A binder for the hydrogenase expression/formation protein HypC must suit a chemically mixed site, where leucine and aromatic side chains lie among glycine-rich loops, hydroxyl groups and acidic residues. The problem is to cover the nonpolar surface without depriving the polar groups of partners. All structures and outcomes described here were computed, not measured.

The target sequence was: MCLAVPSQVVAVGEGTAVVEAFGRRREVSLLLLDAPVVPGDYVLVQAGGFAYEKVEPKRAREALAEIEALLGEGGEAPDGAVGW

The starting design, a helical minibinder of 79 residues, was: SMPMIRKIYRKIKELFRKLINSDNKRALRRLIRYLEFFIRWLKRIVGHQSPEEQREIRFKLRESERMRRELKRRLRRLQ

Predicted structure:
Amino acid sequence: MCLAVPSQVVAVGEGTAVVEAFGRRREVSLLLLDAPVVPGDYVLVQAGGFAYEKVEPKRAREALAEIEALLGEGGEAPDGAVGW
Amino acid sequence: SMPMIRKIYRKIKELFRKLINSDNKRALRRLIRYLEFFIRWLKRIVGHQSPEEQREIRFKLRESERMRRELKRRLRRLQ
Repeated sequence: MCLAVPSQVVAVGEGTAVVEAFGRRREVSLLLLDAPVVPGDYVLVQAGGFAYEKVEPKRAREALAEIEALLGEGGEAPDGAVGW
Repeated sequence: SMPMIRKIYRKIKELFRKLINSDNKRALRRLIRYLEFFIRWLKRIVGHQSPEEQREIRFKLRESERMRRELKRRLRRLQ
């Protein structure tokens, strides 16, 4: 099953953002987002590194909790987790 | 997915038309970054597609590389 992992915005640059999921940071492109993002926002990132959707914090926390529960059943967090 | 590839390509082409003759250095740098993400992604995935999809992706890849070169040339002239 492929799960979309929300990533939290840590910093915003020029058309890009640094995001974090499971203690790992990466740079993503904001081209596909119609609204600005700020640190603390959550976004979904597709395989090419383009953030494509802002996620409400409650939904993001629920999704992360579900993923953590699955990983606690014997898995390690995959590197990069997008489209996992 | 090809629909996502086409969407990103259309957005980049529209920005290219608006910015290629612009003096806005920040906007030019931003578009170059969008192209860098896109080119890297297309190169990573092209070999895994059907022959027809590969032809479409390779066309977009060539055009994206051309646009990136032209934008970099424009940016250099402004500095």

## Trial 1: K7R+L35T

As a variant of the starting design, K7R+L35T was predicted to be a weaker binder. In the first helix, R7 lay against target L32 as lysine had, but binder K11 lost its contact with that leucine. Position 35, in the second helix, had no lasting target contact either way, so threonine may have cost helix stability instead.

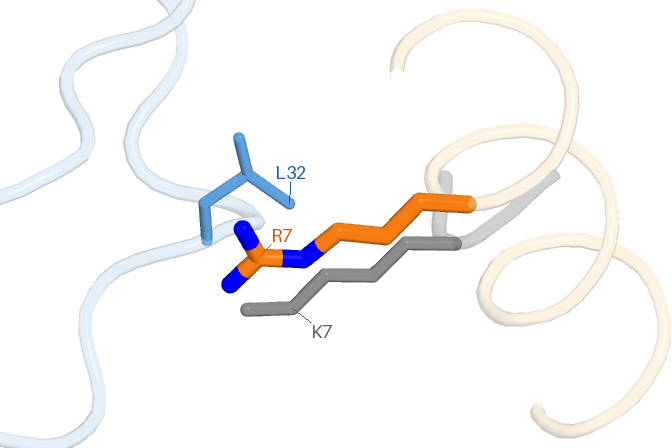
K7R is shown beside target L32, with the old side chain gray, the new one orange and the target blue. Dashes in these pictures mark polar contacts in a single prediction; the text goes by what most predictions agree on, which may be fewer bonds.

## Trial 2: L15Y+R33F

With L15Y+R33F, the binder was expected to rank far below the starting design. Binder L15 had only grazed target L31, while R33 had formed a salt bridge with target E27. The variant could not be placed reliably, leaving the lost charge and tyrosine's bulk as possible causes.

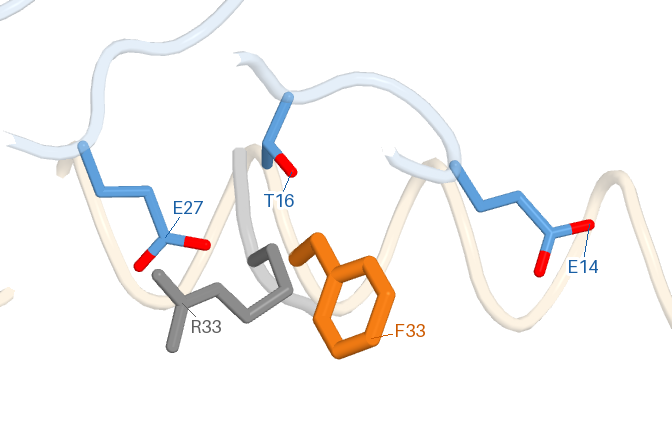
R33F is shown with target E14, T16 and E27.

## Trial 3: R33Q+F37N+R44K

Predicted binding after R33Q+F37N+R44K was far weaker. Binder F37 had covered target E27, V28, S29, G49 and F50, flanked by the R33 salt bridge and a hydrogen bond from R44 to the target's A47 backbone. No dependable complex emerged. Small, polar asparagine probably suited that broad patch poorly, although its effect was not isolated.

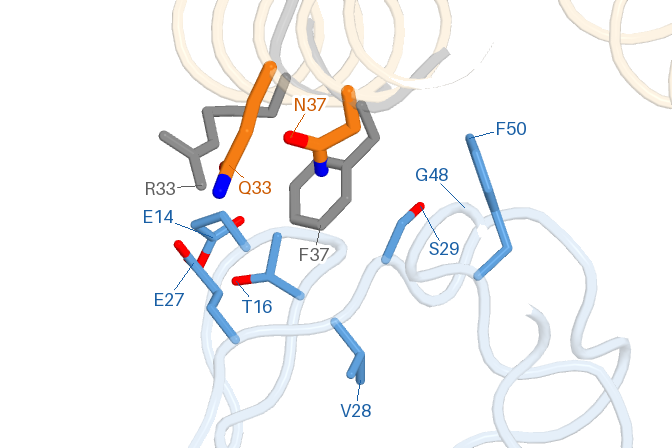
F37N+R33Q is overlaid on the earlier pose, near target E27, V28, S29 and F50.

## Trial 4: I8Q+Y34M

I8Q+Y34M was modelled as a much weaker binder than the starting design. Binder I8 had rested on target L32 and F50, and Y34 on target G15 and L31. The new arrangement was uncertain, but glutamine may have been too polar for this hydrophobic surface.

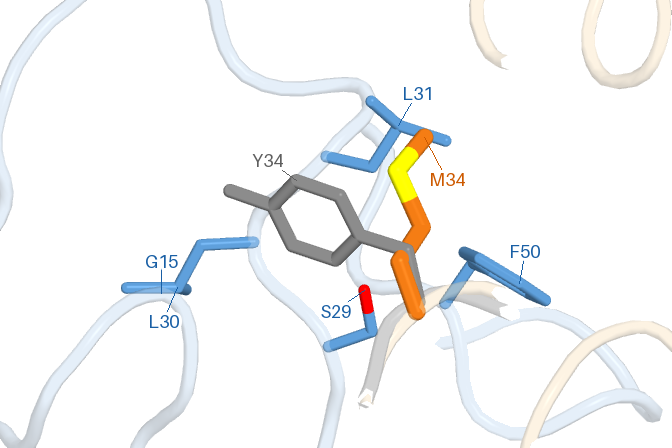
Y34M is overlaid on the earlier pose, near target G15, S29 and L31.

## Trial 5: K7L+W41I

With K7L+W41I, the binder ranked far below the starting design in predicted affinity. Binder K7 had touched target L32, and W41 had lain over target G48. Glycine leaves backbone exposed for a flat ring to cover, which branched isoleucine may do poorly, though there was no trustworthy structure to confirm this.

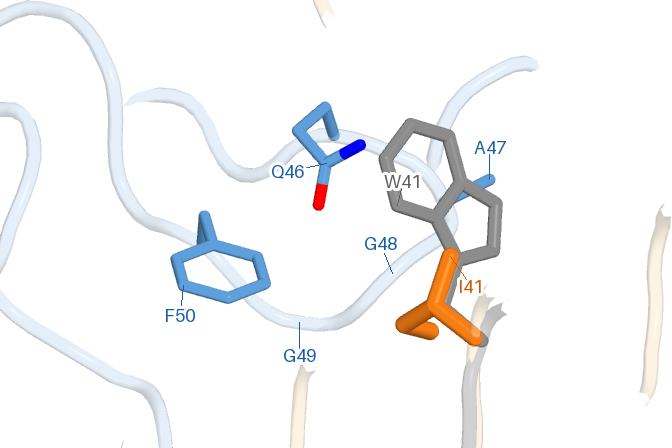
W41I is overlaid on the earlier pose, beside target Q46 through F50.

## Trial 6: F37M+F38M

Computed binding after F37M+F38M was stronger, and this became the best design so far. In the second helix, M37 retained target V28, S29, G49 and F50 but not E27, while M38 still met target F50. Binder Y34 gained a hydrogen bond to the target's G15 backbone, and W41 reached target A47. The flexible methionines may have let the helix settle while preserving hydrophobic cover, but neither could be credited alone.

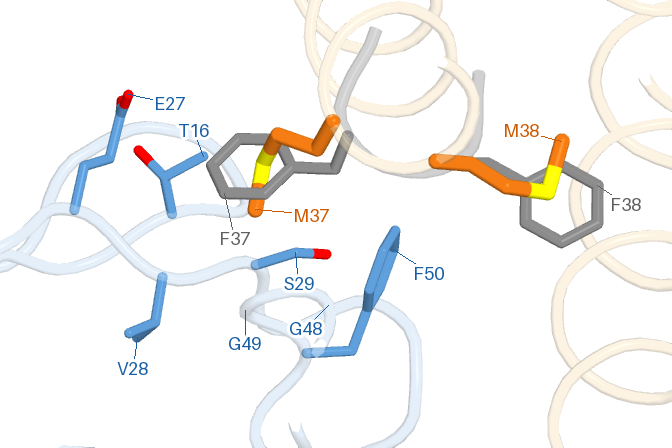
F37M+F38M is shown with target V28, S29, G49 and F50.

## Trial 7: I8L+Y34H+W41V

As a variant of the best design so far, I8L+Y34H+W41V was a far weaker predicted binder. L8 added target L31, and H34 hydrogen-bonded to target S29 instead of G15. However, V41 kept only G48 of the target Q46–G48 stretch that tryptophan had covered, and binder M38 lost target F50. Reduced coverage of this loop plausibly outweighed the gains.

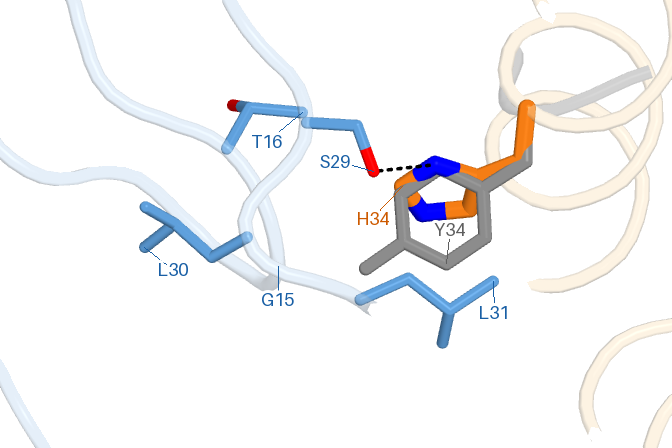
Y34H is shown with target G15, S29 and L31.

## Trial 8: I8Y+I12L+R26K

With I8Y+I12L+R26K, the binder was expected to fall far below the best design so far. The binder's isoleucines had together covered target L31, L32 and F50, and R26 had paired with target E14. No clear binding mode remained. Since the other replacements were conservative, crowding by tyrosine was a reasonable but unproven explanation.

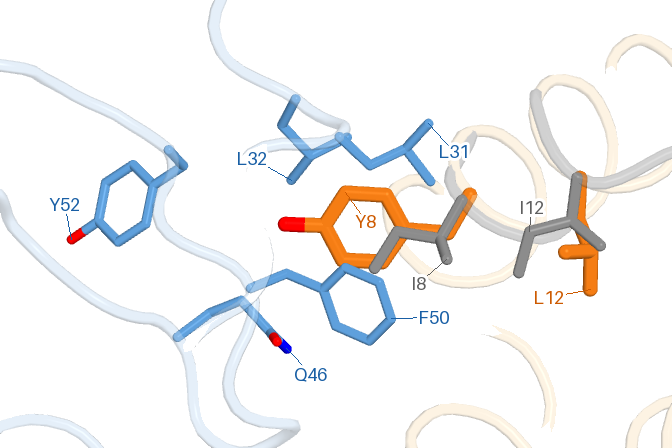
I8Y+I12L is overlaid on the earlier pose, near target L31, L32 and F50.

## Trial 9: L15F+M38I+R44Q

Modelled binding after L15F+M38I+R44Q was much weaker. Binder L15 had brushed target L31, M38 had met target F50, and R44 had bonded to the target's A47 backbone. Altered shape or shorter reach might have disturbed these contacts, but the variant's placement was too uncertain to tell.

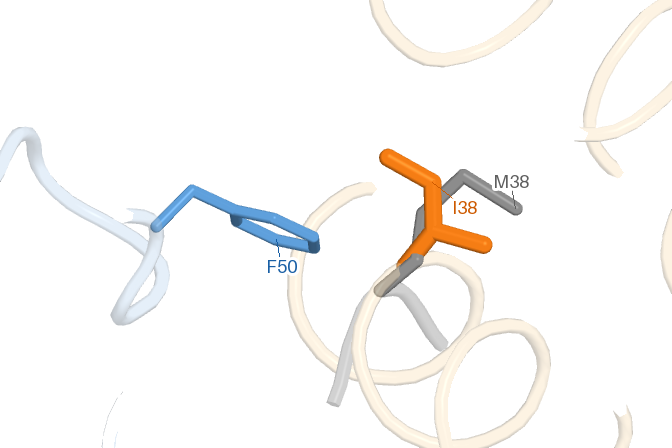
M38I is shown with target F50.

## Trial 10: R33Y+Y34L

R33Y+Y34L was predicted to be a far weaker binder than the best design so far. Y33 exchanged the salt bridge to target E27 for a hydrogen bond. L34 touched target L31 and F50 but, lacking a hydroxyl, lost the bond to target G15. Although binder M4 gained target L32, packing against target E14, V28 and, through binder M38, F50 was lost, suggesting a poorly seated second helix.

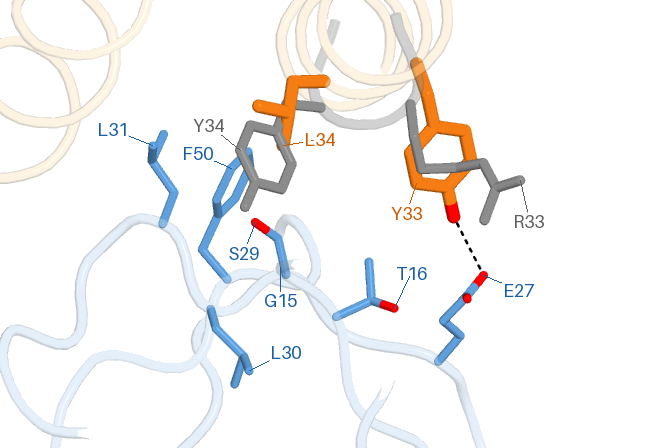
Y34L+R33Y is shown with target G15, E27, L31 and F50.

## Trial 11: M4Y+K7L

With M4Y+K7L, the binder was computed to rank far below the best design so far. Binder M4 had skimmed target L32 and Q46, and K7 had leaned on L32. Without a credible complex, the effects of added bulk and lost charge could not be separated.

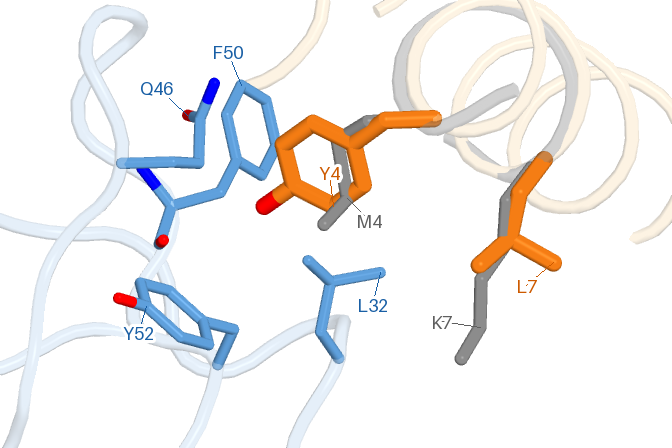
M4Y+K7L is overlaid on the earlier pose, near target L32, Q46 and Y52.

## Trial 12: I8L+R26E

Predicted binding after I8L+R26E was weaker. L8 again added target L31, binder M4 reached target L32, and binder K7 and K11 gained salt bridges with target D34. However, E26 lost the pairing with target E14, and packing against target G15 and V28 loosened. Placing an acid near another acid probably contributed.

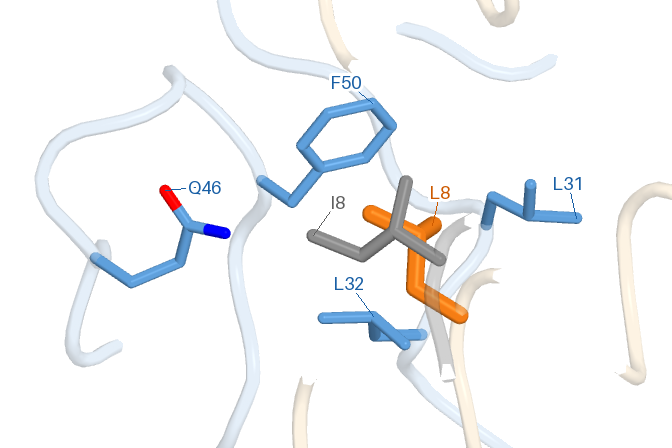
I8L is shown with target L31, L32, Q46 and F50.

## Trial 13: K7R+Y34D+R77A

K7R+Y34D+R77A was a stronger predicted binder and was carried forward with the methionines. R7 kept target L32 and added a hydrogen bond to the target's Y52 backbone. Binder D34 bonded to target S29 instead of G15, while touching L31 and F50. Position 77, in the third helix, made no persistent target contact before or after.

Binder R33 traded its salt bridge with target E27 for packing against T16, while binder K11 and M37 lost target L32 and V28, respectively. The new hydrogen bonds may have outweighed these losses, although K7R had made no such bond in trial 1.

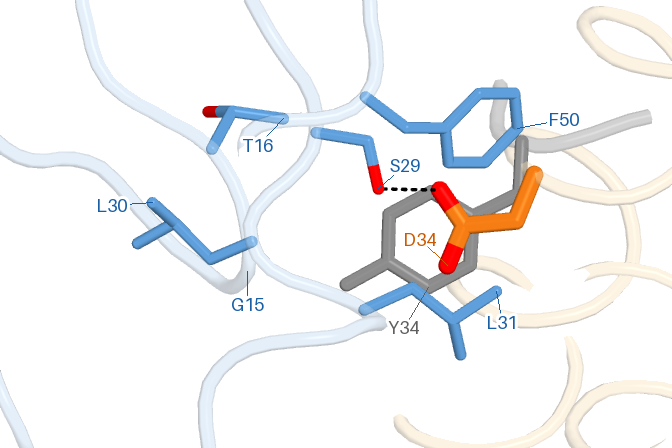
Y34D is shown with target G15, S29, L31 and F50.

## Trial 14: I8F+R26Y+D34Y

With I8F+R26Y+D34Y, the binder was expected to rank far below the new best design so far. Aromatic rings replaced the side chains that had fitted against target L32, Q46 and F50, paired with E14 and bonded to S29. No reliable geometry resulted, and both crowding and lost polar contacts were plausible causes.

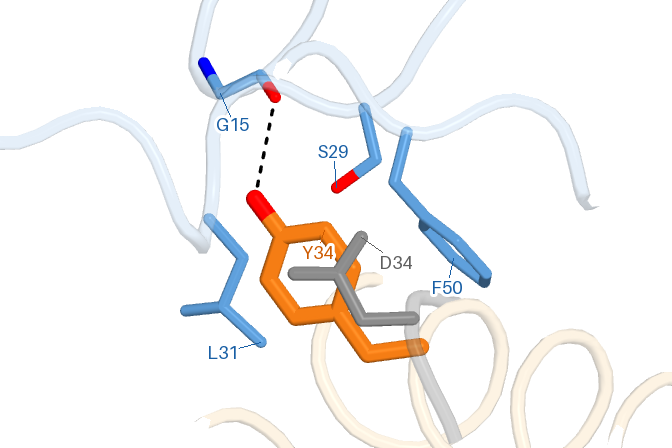
D34Y is shown with target G15, S29, L31 and F50.

## Trial 15: R30W+M37E

Computed binding after R30W+M37E was far weaker. W30 kept target E14 and added G15, but E37 retained only target F50, losing S29 and G49. Binder R7 also lost its backbone bond, and binder D34 left target L31. A carboxylate at position 37 was probably costly to bury.

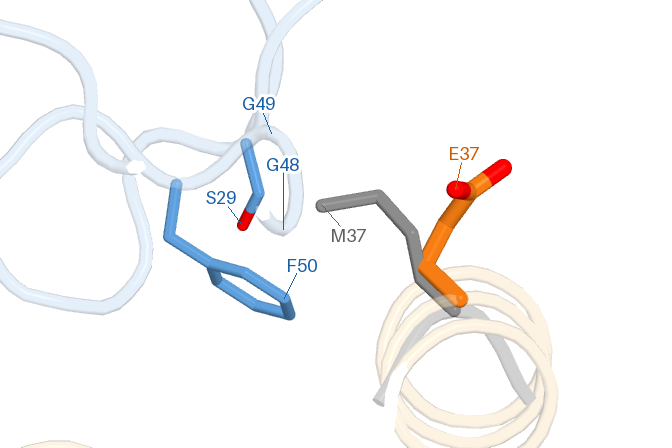
M37E is shown with target S29, G48, G49 and F50.

## Trial 16: M38F+Q49N

M38F+Q49N was modelled as about as effective a binder as the best design so far, and was not retained. F38 met target F50 as methionine had, suggesting that either hydrophobic residue served. Binder loop position 49 still had no lasting target contact, while binder R44 regained its bond to the target's A47 backbone.

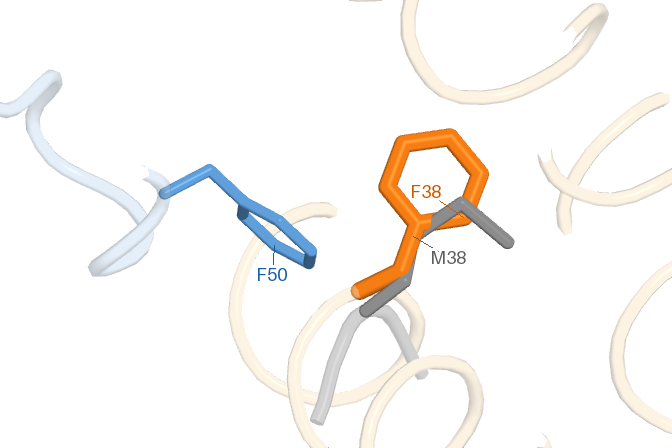
M38F is shown with target F50.

## Trial 17: R7M+I8T+R30Y

With R7M+I8T+R30Y, the binder was predicted to rank far below the best design so far. Methionine could not reproduce arginine's bond to target Y52, threonine offered target L32 and F50 less nonpolar surface, and tyrosine removed a positive charge beside target E14. Any of these might have mattered, as the complex was left undefined.

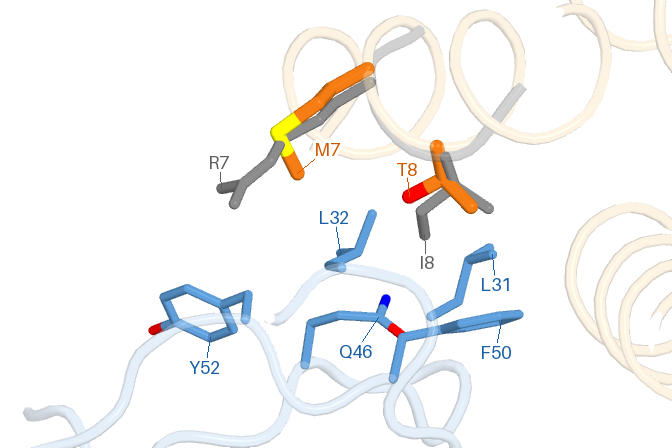
I8T+R7M is overlaid on the earlier pose, near target L32, F50 and Y52.

## Trial 18: M4L+R7L+D34F

Modelled binding after M4L+R7L+D34F was much weaker. L4 kept target Q46 and L7 kept target L32, but both lost target Y52. F34 covered target G15, S29 and L31 without bonding to the serine. Recovered contacts elsewhere, including binder R33's salt bridge with target E27, apparently did not compensate.

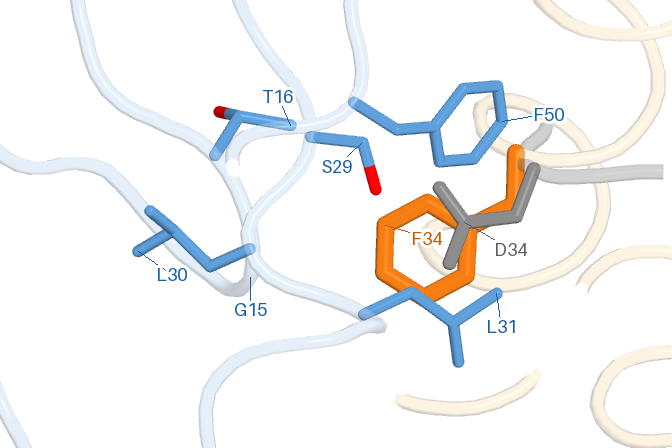
D34F is shown with target G15, S29, L31 and F50.

## Requirements of the site

The best design overall came from trial 13. It carried K7R+Y34D+F37M+F38M+R77A and was predicted to bind far more strongly than the starting design.

Its sequence was: SMPMIRRIYRKIKELFRKLINSDNKRALRRLIRDLEMMIRWLKRIVGHQSPEEQREIRFKLRESERMRRELKRRLRALQ

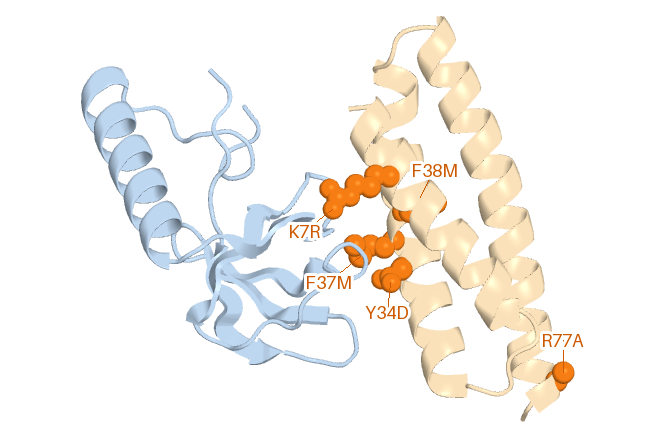
The final complex is shown with the target pale blue, the binder pale orange and the replaced side chains as orange spheres.

The predictions favored a hydrophobic core, with binder I8 and I12 over target L31, L32 and F50, M37 against target S29, G49 and F50, methionine or phenylalanine at binder position 38, and W41 across target Q46–G48. Around it, they favored polar partners: binder R7 for the target's Y52 backbone, binder D34 for target S29, and binder R26 for target E14. Binder M4, R30 and R33 completed the rim.

Because replacements always came in groups, what to avoid remained an inference. The predictions disfavored variants carrying polar or aromatic residues at binder position 8, leucine at 7, an acid at 26, nonpolar residues at 34, polar residues at 37, or smaller branched residues at 41.